# A Nanobody Against NlpE, One Design at a Time

The target is the copper resistance protein NlpE from Flavobacteriaceae, possibly just one domain of it. In *E. coli*, NlpE is a lipoprotein of the outer membrane linked to the envelope stress response.

Target sequence: MKKILVSALLICGFSSCAQELTCADFKTGEFLIPADSLNAQSFKVTRKDGQQIELDEKGDETLVDIKYKDDCNYILTYNENSKNLDELARYINASGGIRVEVLKIEGDTLTYSGVIENDSLRYEMPGKLVKLK

The site on this protein is mostly greasy, with polar spots. Leu88, Tyr91 and Ile92 lie on a helix beside Asp86 and Glu87. Strands supply Ile33, Phe43, Leu76, Tyr78, Ile98, Tyr112, Leu121, Tyr123 and Met125, along with the polar Gln52 and Glu54. A loop adds Leu38 and Asn39.

The binder is a nanobody, a single antibody domain that reaches its target with three loops, CDR1 to CDR3. Numbering runs sequentially along each chain.

Starting nanobody: QVQLVESGGGLVQPGGSLRLSCAASGSSAMISIMGWYRQAPGEQRESVASMFIDGTGKYADSVKGRFTISRDNAKNTVALQMNSLKPEDTAVYYCHAKTYGRSSHTDYWGQGTQVTVSS

Predicted structure:
Amino acid sequence: MKKILVSALLICGFSSCAQELTCADFKTGEFLIPADSLNAQSFKVTRKDGQQIELDEKGDETLVDIKYKDDCNYILTYNENSKNLDELARYINASGGIRVEVLKIEGDTLTYSGVIENDSLRYEMPGKLVKLK
Amino acid sequence: QVQLVESGGGLVQPGGSLRLSCAASGSSAMISIMGWYRQAPGEQRESVASMFIDGTGKYADSVKGRFTISRDNAKNTVALQMNSLKPEDTAVYYCHAKTYGRSSHTDYWGQGTQVTVSS
């Protein structure tokens, strides 16, 4: 008998808290990509229906398509209708997009490694995705 | 943040040659374009030559056939071979890099190196 994952989500017995988020919790919703040493500004991210809308601090939107390889890992490609589609975005798409591997989830924060790779280069873009809603 | 370190400027006679070099260092940002701009006194800064990450080069009309841009993606370096120099090429030359990040593209500039073409 038994089991029950559902009831355990809201019980916090000791100093340990909370429900653990999983990769599924990051497939749909609103998120923040914080500024860091690679990116001077933060981005608000909305994920829905296999698409990621990235909003920068100036209010510019970038449309990105998401193709999931498994429960956690996915490929990002720039949508051709994005206003920011430029020569580099097309080069990245032609290289197969950005391959994203989820490294860990701690609290509301997913840590990832994004990789752009072809015969001429390999660029690794680490980052974090913070769940907002 | 990317830092650009330039070298190779100087004084040269008309018809002479110089080679400018620039290395990018700092964070591991992808650099989509590397190139050179120049600015003479009282003028606006103008593009001289640039190279996209795929090796495609572009040149200002005034330097075509005389200047050659080259880029080493593994080292993140760009060079400008300047031949058949004219007094009109006298300017401060700036290394330029355009990077990719999630924040779209950021332009970085070197401090500039003086090129003087004079008898």
């Amino acid at each position: 008998m038994k089991k029950i994952l559902v009831s355990a989500l809201l019980i916090c017995g000791f100093s340990s808290c909370a429900q653990e988020l999983t990769c599924a919790d990051f497939k749909t919703g609103e998120f923040l990509i914080p500024a860091d040493s690679l990116n001077a500004q933060s981005f608000k991210v909305t994920r829905k229906d296999g698409q990621q809308i990235e909003l920068d601090e100036k209010g510019d939107e970038t449309l990105v398509d998401i193709k999931y390889k498994d429960d956690c890992n996915y490929i990002l490609t720039y949508n051709e209708n994005s206003k920011n589609l430029d020569e580099l975005a097309r080069y990245i798409n032609a290289s197969g997009g950005i391959r994203v591997e989820v490294l860990k989830i701690e609290g509301d924060t997913l840590t990832y490694s994004g990789v752009i790779e072809n015969d001429s280069l390999r660029y690794e873009m680490p980052g974090k995705l913070v769940k907002l809603k | 943040q990317v830092q650009l370190v330039e070298s190779g400027g100087g004084l040269v006679q008309p018809g002479g040659s110089l080679r400018l070099s620039c290395a990018a260092s700092g964070s591991s940002a992808m650099i989509s374009i590397m190139g050179w701009y120049r600015q003479a006194p009282g003028e606006q800064r103008e593009s001289v030559a640039s190279m996209f990450i795929d090796g495609t080069g572009k040149y200002a009309d005034s330097v075509k056939g005389r200047f050659t841009i080259s880029r080493d993606n593994a080292k993140n370096t760009v060079a400008l071979q300047m031949n058949s120099l004219k007094p009109e090429d006298t300017a401060v030359y700036y290394c330029h890099a355009k990077t990719y990040g999630r924040s779209s593209h950021t332009d970085y500039w070197g401090q500039g190196t003086q090129v003087t073409v004079s008898s």

In the starting model, binder Met30 and Ser32 (CDR1) and Phe52 (CDR2) met the helix side of the site, while Tyr100, Arg102 and Ser103 (CDR3) covered the strands. Structures and binding changes alike are a model's predictions; nothing here was measured. Each design was compared with the running best, which at first was this starting nanobody.

## 1. Ser32Arg + Phe52Tyr

The first design combined Ser32Arg in CDR1 with Phe52Tyr in CDR2, and it came out level with the running best in the prediction. Ser32 had touched target Leu88; Arg32 instead formed salt bridges with Asp86 and Glu87. Phe52 had rested on Glu87, Leu88 and Tyr91, but Tyr52 kept only Glu87. The new charge pairing may have offset the lost greasy contact, though the whole pose shifted and the two effects can't be separated. Neither swap was carried forward.

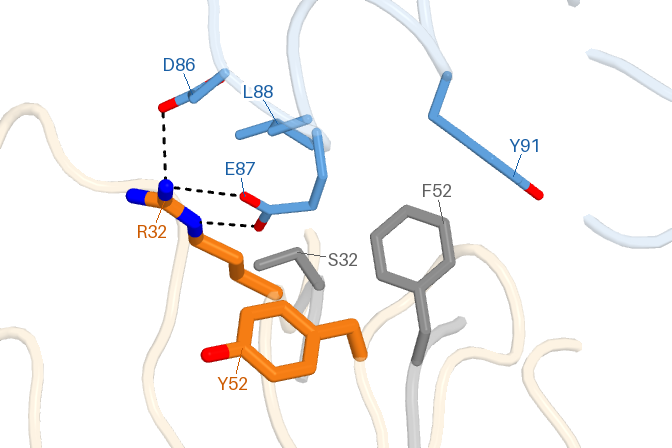
Ser32Arg and Phe52Tyr beside target Asp86, Glu87, Leu88 and Tyr91, with the old side chains in gray, the new ones in orange and the target in blue. Only one of the repeated predictions is pictured each time, with dashes for its possible hydrogen bonds; a bond that most other predictions lack is treated as absent in the text.

## 2. Phe52Leu

Next came Phe52Leu alone, and it came out behind in the prediction. Phe52 lay against target Glu87, Leu88 and Tyr91. With leucine there, the model no longer settled on a reliable placement, so there were no new contacts to read. Leucine is smaller and lacks the aromatic ring, which may be why it was a poor substitute beside Leu88 and Tyr91. Phe52 stayed.

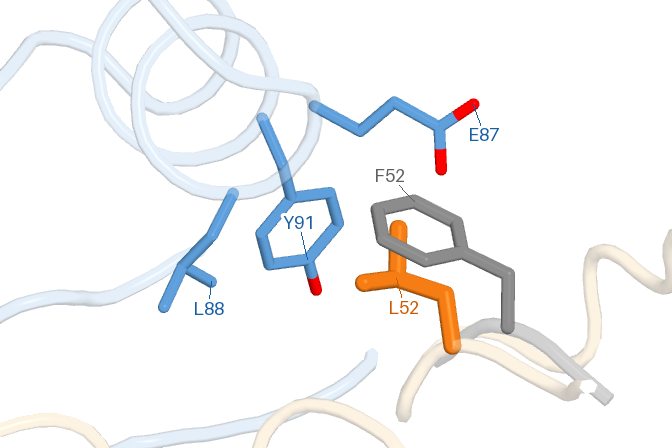
Phe52Leu, with target Glu87, Leu88 and Tyr91.

## 3. Met30Leu + Arg102Tyr

This design paired Met30Leu in CDR1 with Arg102Tyr in CDR3, and computed binding went up. Leu30 kept Leu88, Leu121 and Tyr123 but let go of Ile116, and its backbone gained a hydrogen bond to Tyr123. Arg102 had made a salt bridge with target Glu54 and a backbone hydrogen bond to Asn39. Tyr102 gave up both, kept Ile33 and Phe43, and added Met125. An aromatic side chain plausibly suits those greasy neighbors, but the pair was tested together, so neither swap can claim the gain. Leu30 and Tyr102 both went into the running best.

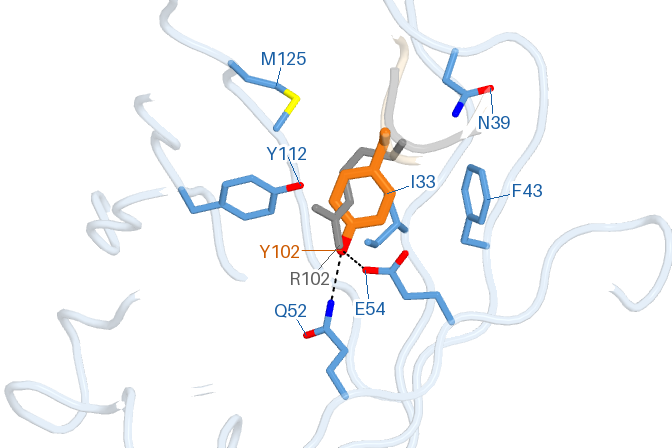
Arg102Tyr, with target Ile33, Asn39, Phe43, Gln52, Glu54, Tyr112 and Met125.

## 4. Ser103Pro

Ser103Pro, in CDR3, came out far ahead in the prediction. Ser103 had hydrogen-bonded to target Glu54 and Tyr78. Pro103 made neither bond and lay against Ile33 and Phe43 instead. A nonpolar side chain probably fits those two better than a small polar one. Other contacts moved as well: binder Lys58 formed a salt bridge with Glu87 and Tyr102 reached Leu76, while His105 lost its hydrogen bond to Asp86. Pro103 was carried forward.

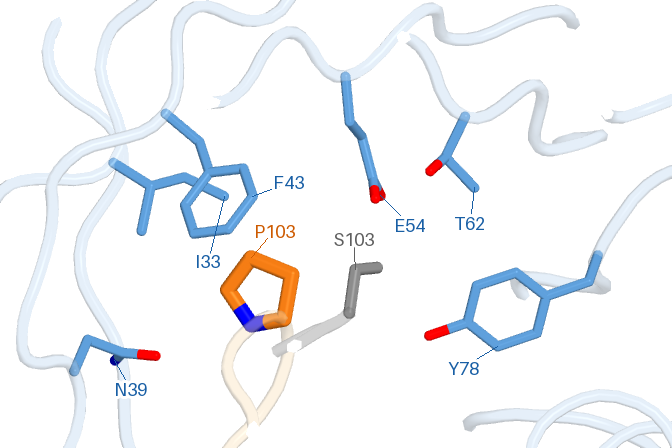
Ser103Pro, with target Ile33, Asn39, Phe43, Glu54, Thr62 and Tyr78.

## 5. Tyr102Asp

What about a negative charge in the middle of CDR3? Tyr102Asp came out far behind. In the running best, Tyr102 touched target Ile33, Glu54, Leu76, Ile98, Tyr112 and Met125, and hydrogen-bonded to Gln52 and Glu54. With aspartate, the model found no dependable pose. A likely reason is that a small acidic group can't replace the ring's greasy contacts and would sit poorly near Glu54, which is also acidic. Tyr102 stayed.

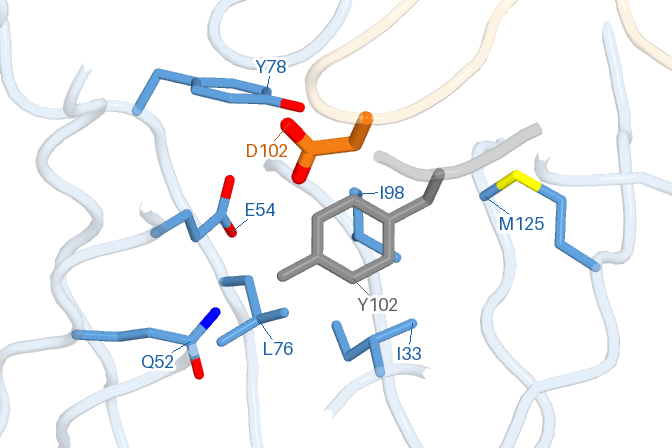
Tyr102Asp laid onto the earlier design's pose, with target Ile33, Gln52, Glu54, Leu76, Tyr78, Ile98 and Met125.

## 6. Leu30Arg

With Leu30Arg, in CDR1, computed binding went down. Leu30 had touched target Leu88 and Tyr123 and hydrogen-bonded to Tyr123 through its backbone. Arg30 kept Tyr123, reached Leu38, and its side chain hydrogen-bonded to the backbone of Glu124. Binder Lys98 also gained a salt bridge with Asp86. Against that, Phe52 lost Leu88 and Tyr100 lost its hydrogen bond to Tyr78. The new polar contacts apparently didn't repay the greasy ones given up. Leu30 stayed.

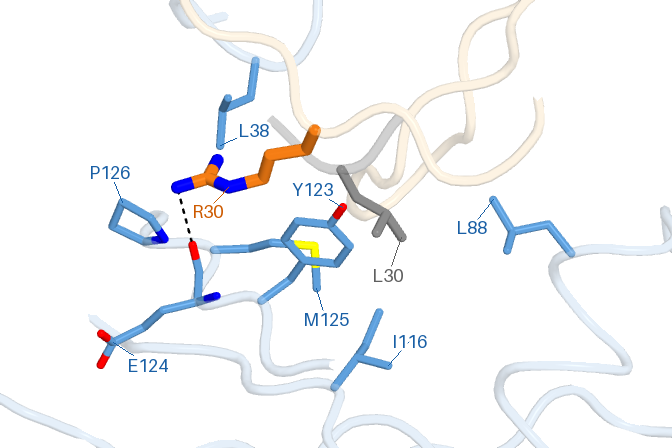
Leu30Arg, with target Leu38, Leu88, Ile116, Tyr123, Glu124, Met125 and Pro126.

## 7. Tyr102Phe

Tyr102Phe removed a single hydroxyl group, and the design came out behind in the prediction. Phe102 still touched target Glu54, Leu76, Ile98 and Met125, and its backbone picked up a hydrogen bond to Asn39. Gone were the hydrogen bonds to Gln52 and Glu54, along with the contacts to Ile33 and Tyr112. This suggests that the ring alone was not enough here and that tyrosine's polar end mattered too. Tyr102 stayed.

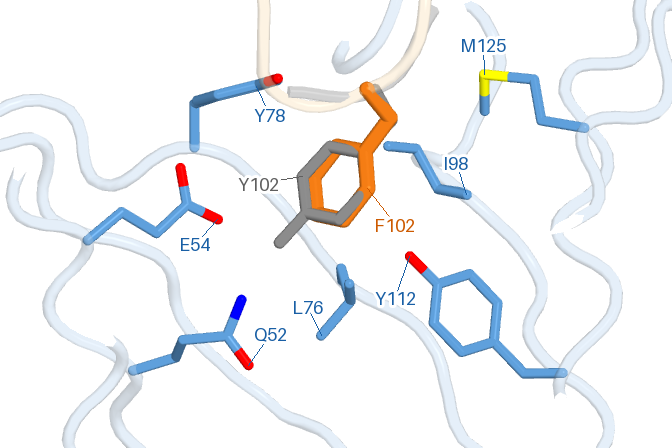
Tyr102Phe, with target Gln52, Glu54, Leu76, Tyr78, Ile98, Tyr112 and Met125.

## 8. Ser28Val

Ser28Val, near the start of CDR1, left computed binding about where it was. Residue 28 met the target through its backbone, which hydrogen-bonded to Tyr123 both before and after. Since the side chain had no listed contact of its own, changing it plausibly cost little. Ser28 was kept.

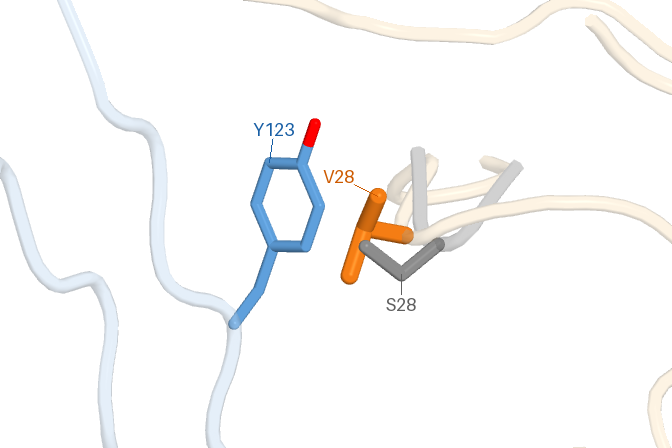
Ser28Val, with target Tyr123.

## 9. Thr106Val

At the far end of CDR3, Thr106Val also came out level with the running best. Threonine only grazed target Leu38, and valine, similar in size, did the same. A position with so little contact probably has little to gain or lose from such a swap. Thr106 was kept.

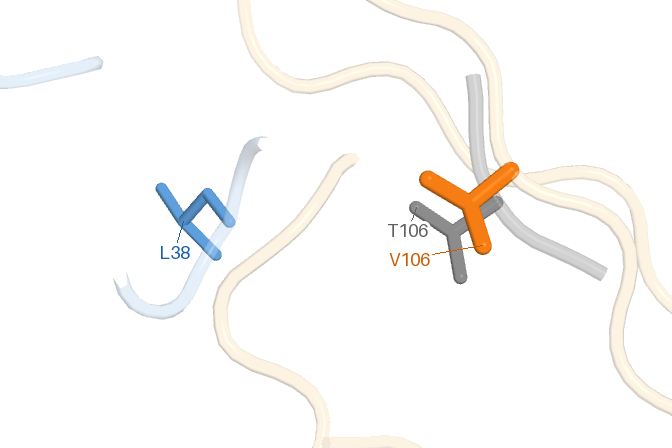
Thr106Val, with target Leu38.

## 10. Tyr102Lys

Tyr102Lys put a positive charge where the ring had been, and it came out behind. Lys102 formed a salt bridge with target Glu54, touched Phe43 and gained a backbone hydrogen bond to Asn39. It lost Ile33, Leu76, Ile98, Tyr112 and Met125, as well as the hydrogen bond to Gln52. Nearby, Pro103 let go of Ile33 and Lys58 lost its salt bridge with Glu87. One salt bridge seemingly couldn't make up for so much lost greasy contact. Tyr102 stayed.

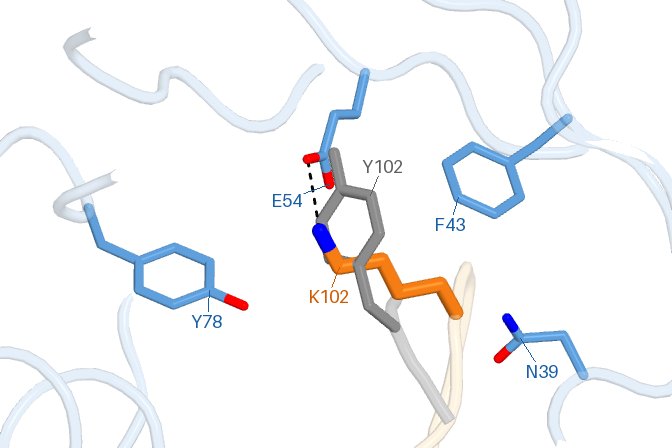
Tyr102Lys, the old binder laid onto the new pose, with target Asn39, Phe43, Glu54 and Tyr78.

## 11. Ser32Tyr

Ser32Tyr returned to CDR1, and computed binding went up. Ser32 had touched target Leu88, and so did Tyr32. The larger aromatic side chain may simply cover that leucine better, though the contact list shows no new partner for it. Elsewhere, the backbone of Tyr102 gained a hydrogen bond to Asn39. Tyr32 was carried forward.

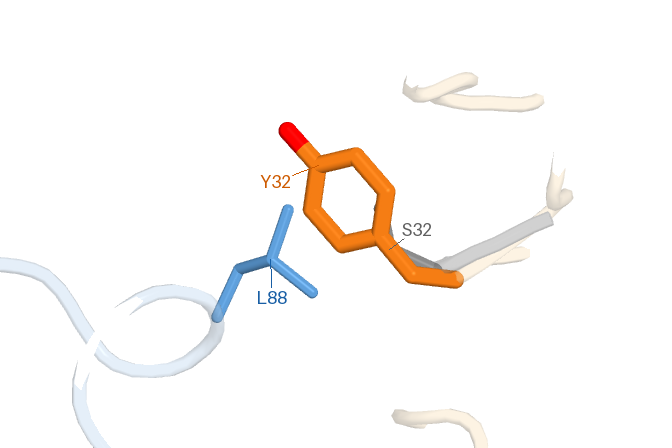
Ser32Tyr, with target Leu88.

## 12. Tyr32Met + Lys58Tyr + Tyr102Trp

Three swaps came together here, Tyr32Met, Lys58Tyr and Tyr102Trp, and the design came out far behind. Met32 kept target Leu88 and added Tyr91 and Leu121. Tyr58 had no steady contact, so the salt bridge from Lys58 to Glu87 was gone. Trp102 kept most of the greasy contacts but lost the hydrogen bonds to Gln52 and Glu54. Residues 28 and 29 also lost their backbone hydrogen bonds to Tyr123. Lost polar contacts may have contributed, but the blame can't be divided among the three. None was kept.

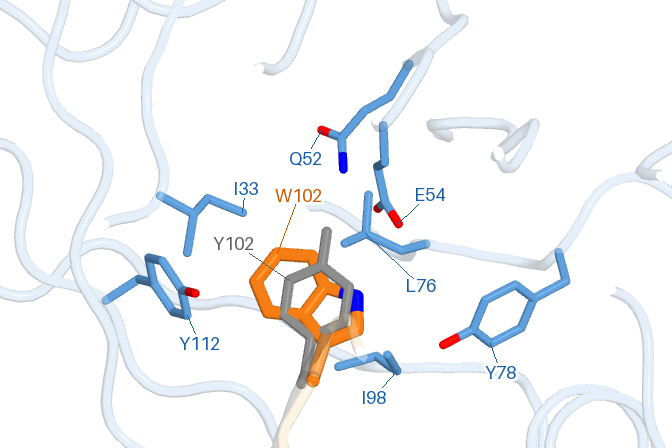
Tyr102Trp, with target Ile33, Gln52, Glu54, Leu76, Tyr78, Ile98 and Tyr112.

## 13. Ser28Gly

Ser28Gly stripped the side chain from residue 28, and the prediction put it level with the running best. The backbone hydrogen bond to target Tyr123 was still there. As with valine, the side chain itself seemed to matter little. Ser28 was kept.

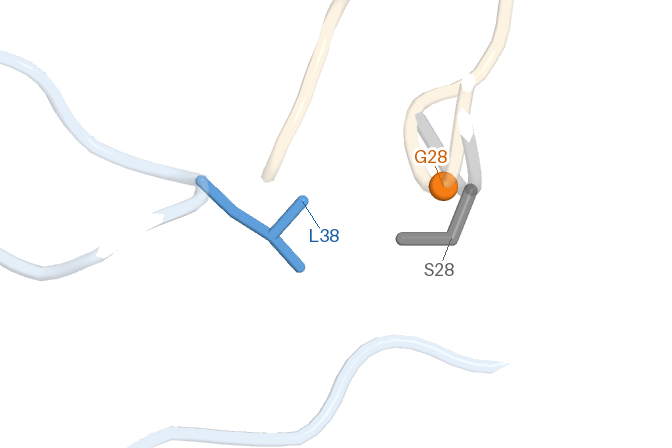
Ser28Gly, with target Leu38.

## 14. Pro103Gly

Pro103Gly, in CDR3, sent computed binding down by a large margin. Pro103 had lain against target Ile33 and Phe43; Gly103 only grazed Phe43. Ser104 also lost its backbone hydrogen bond to Asn39, Ala29 lost its own to Tyr123, and Tyr102 lost Tyr112. Glycine has no side chain to fill the greasy spot, which probably explains at least part of the drop. Pro103 stayed.

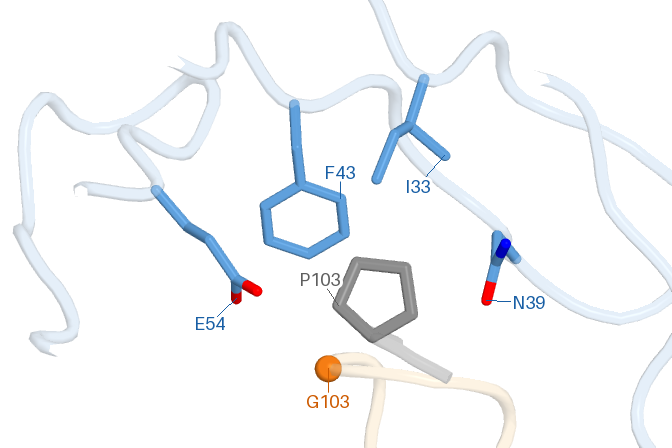
Pro103Gly, with target Ile33, Asn39, Phe43 and Glu54.

## 15. Leu30Ile + Tyr102Gln

Leu30Ile and Tyr102Gln were tried together, and the design came out far behind in the prediction. Ile30 kept target Tyr123 but lost Leu121 and the backbone hydrogen bond to Tyr123. Gln102 held on to a hydrogen bond with Glu54 and to Met125, and lost the rest of tyrosine's contacts. Glutamine is polar but has no ring, a plausible handicap here, though Ile30 may share the blame. Neither was kept.

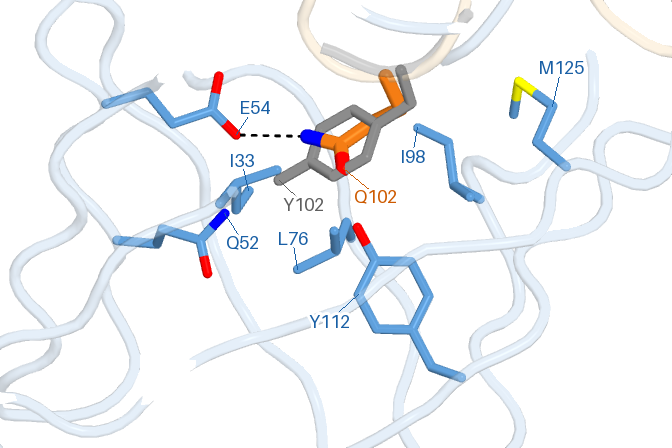
Tyr102Gln, with target Ile33, Gln52, Glu54, Leu76, Ile98, Tyr112 and Met125.

## 16. Ala29Ser + Gly101Leu + Ser104Ala

This design joined Ala29Ser in CDR1 to Gly101Leu and Ser104Ala in CDR3, and it came out ahead. Ser29 kept the backbone hydrogen bond to target Tyr123. Gly101 had only grazed its neighbors, whereas Leu101 lay firmly against Leu38 and Met125. Ala104 still touched Asn39 and Phe43 but lost the backbone hydrogen bond to Asn39, as did Tyr102. Leu101's added greasy contact is a reasonable candidate for the gain, but no design isolated it. All three swaps were carried forward.

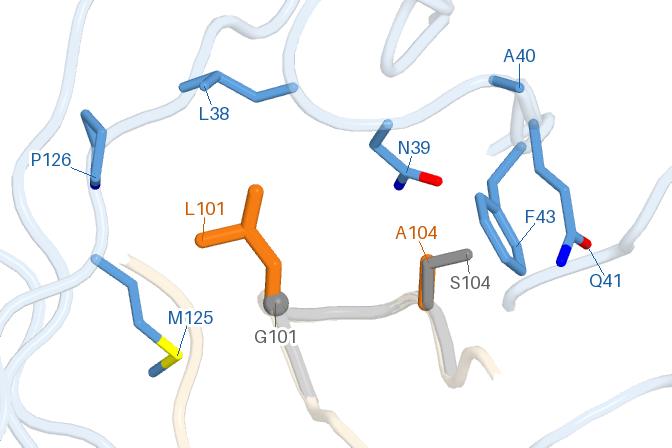
Gly101Leu and Ser104Ala, with target Leu38, Asn39, Ala40, Gln41, Phe43, Met125 and Pro126.

## 17. Leu30Pro + Tyr102Gln

Leu30Pro and Tyr102Gln made up this design, and computed binding went down by a large margin. Pro30 kept target Tyr123 but lost Leu121 and the backbone hydrogen bond to Tyr123. Gln102 hydrogen-bonded to Tyr112 and touched Met125, and little else remained of Tyr102's contacts. Binder Lys98 gained a salt bridge with Asp86, while Phe52 lost Leu88 and Leu101 lost Met125. The loss of greasy contact fits the drop, but the two swaps can't be told apart. Neither was kept.

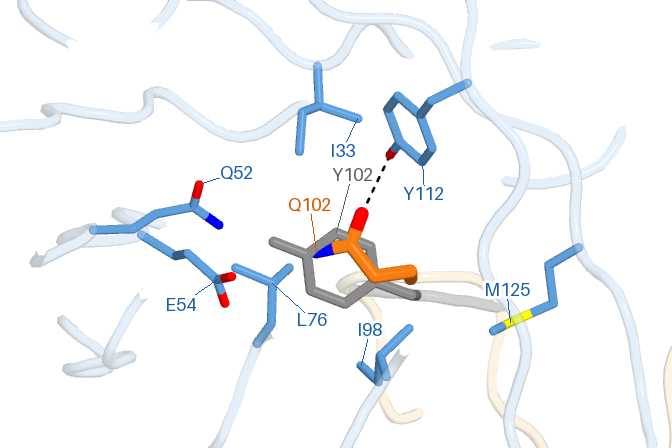
Tyr102Gln, with target Ile33, Gln52, Glu54, Leu76, Ile98, Tyr112 and Met125.

## The overall best

The overall best was therefore the design from heading 16. It carried Ala29Ser, Met30Leu, Ser32Tyr, Gly101Leu, Arg102Tyr, Ser103Pro and Ser104Ala, and came out far ahead of the starting nanobody in the prediction.

Final nanobody: QVQLVESGGGLVQPGGSLRLSCAASGSSSLIYIMGWYRQAPGEQRESVASMFIDGTGKYADSVKGRFTISRDNAKNTVALQMNSLKPEDTAVYYCHAKTYLYPAHTDYWGQGTQVTVSS

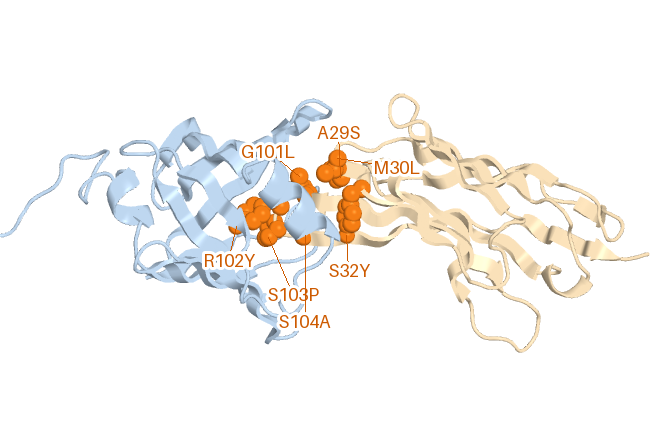
The whole final complex, with the target in pale blue, the binder in pale orange and the side chains that differ from the start as orange spheres.

## What this target wants from a binder

The predictions favored a mostly greasy interface with a few well-placed polar contacts. Position 102 was the most demanding. It wanted tyrosine, with a ring for Ile33, Leu76, Ile98 and Met125 and a polar end for Gln52 and Glu54. Phenylalanine, lysine and aspartate each came out behind on their own; glutamine and tryptophan did so only in combinations.

Position 103 favored proline against Ile33 and Phe43, over both serine and glycine. Position 52 favored phenylalanine over leucine beside Leu88 and Tyr91; tyrosine was tried only alongside Arg32, so it remains open. At position 32, tyrosine on Leu88 came out ahead of serine.

At position 30, leucine was favored over arginine. Isoleucine and proline appeared only beside Gln102, and leucine's own gain over methionine was never isolated. Leu101 looks useful against Leu38 and Met125, but it arrived with Ser29 and Ala104. Positions 28 and 106 tolerated the swaps tried there.

What to avoid, on these predictions, is trading broad greasy contact for a lone charge at positions 30 or 102, or leaving position 103 without a side chain.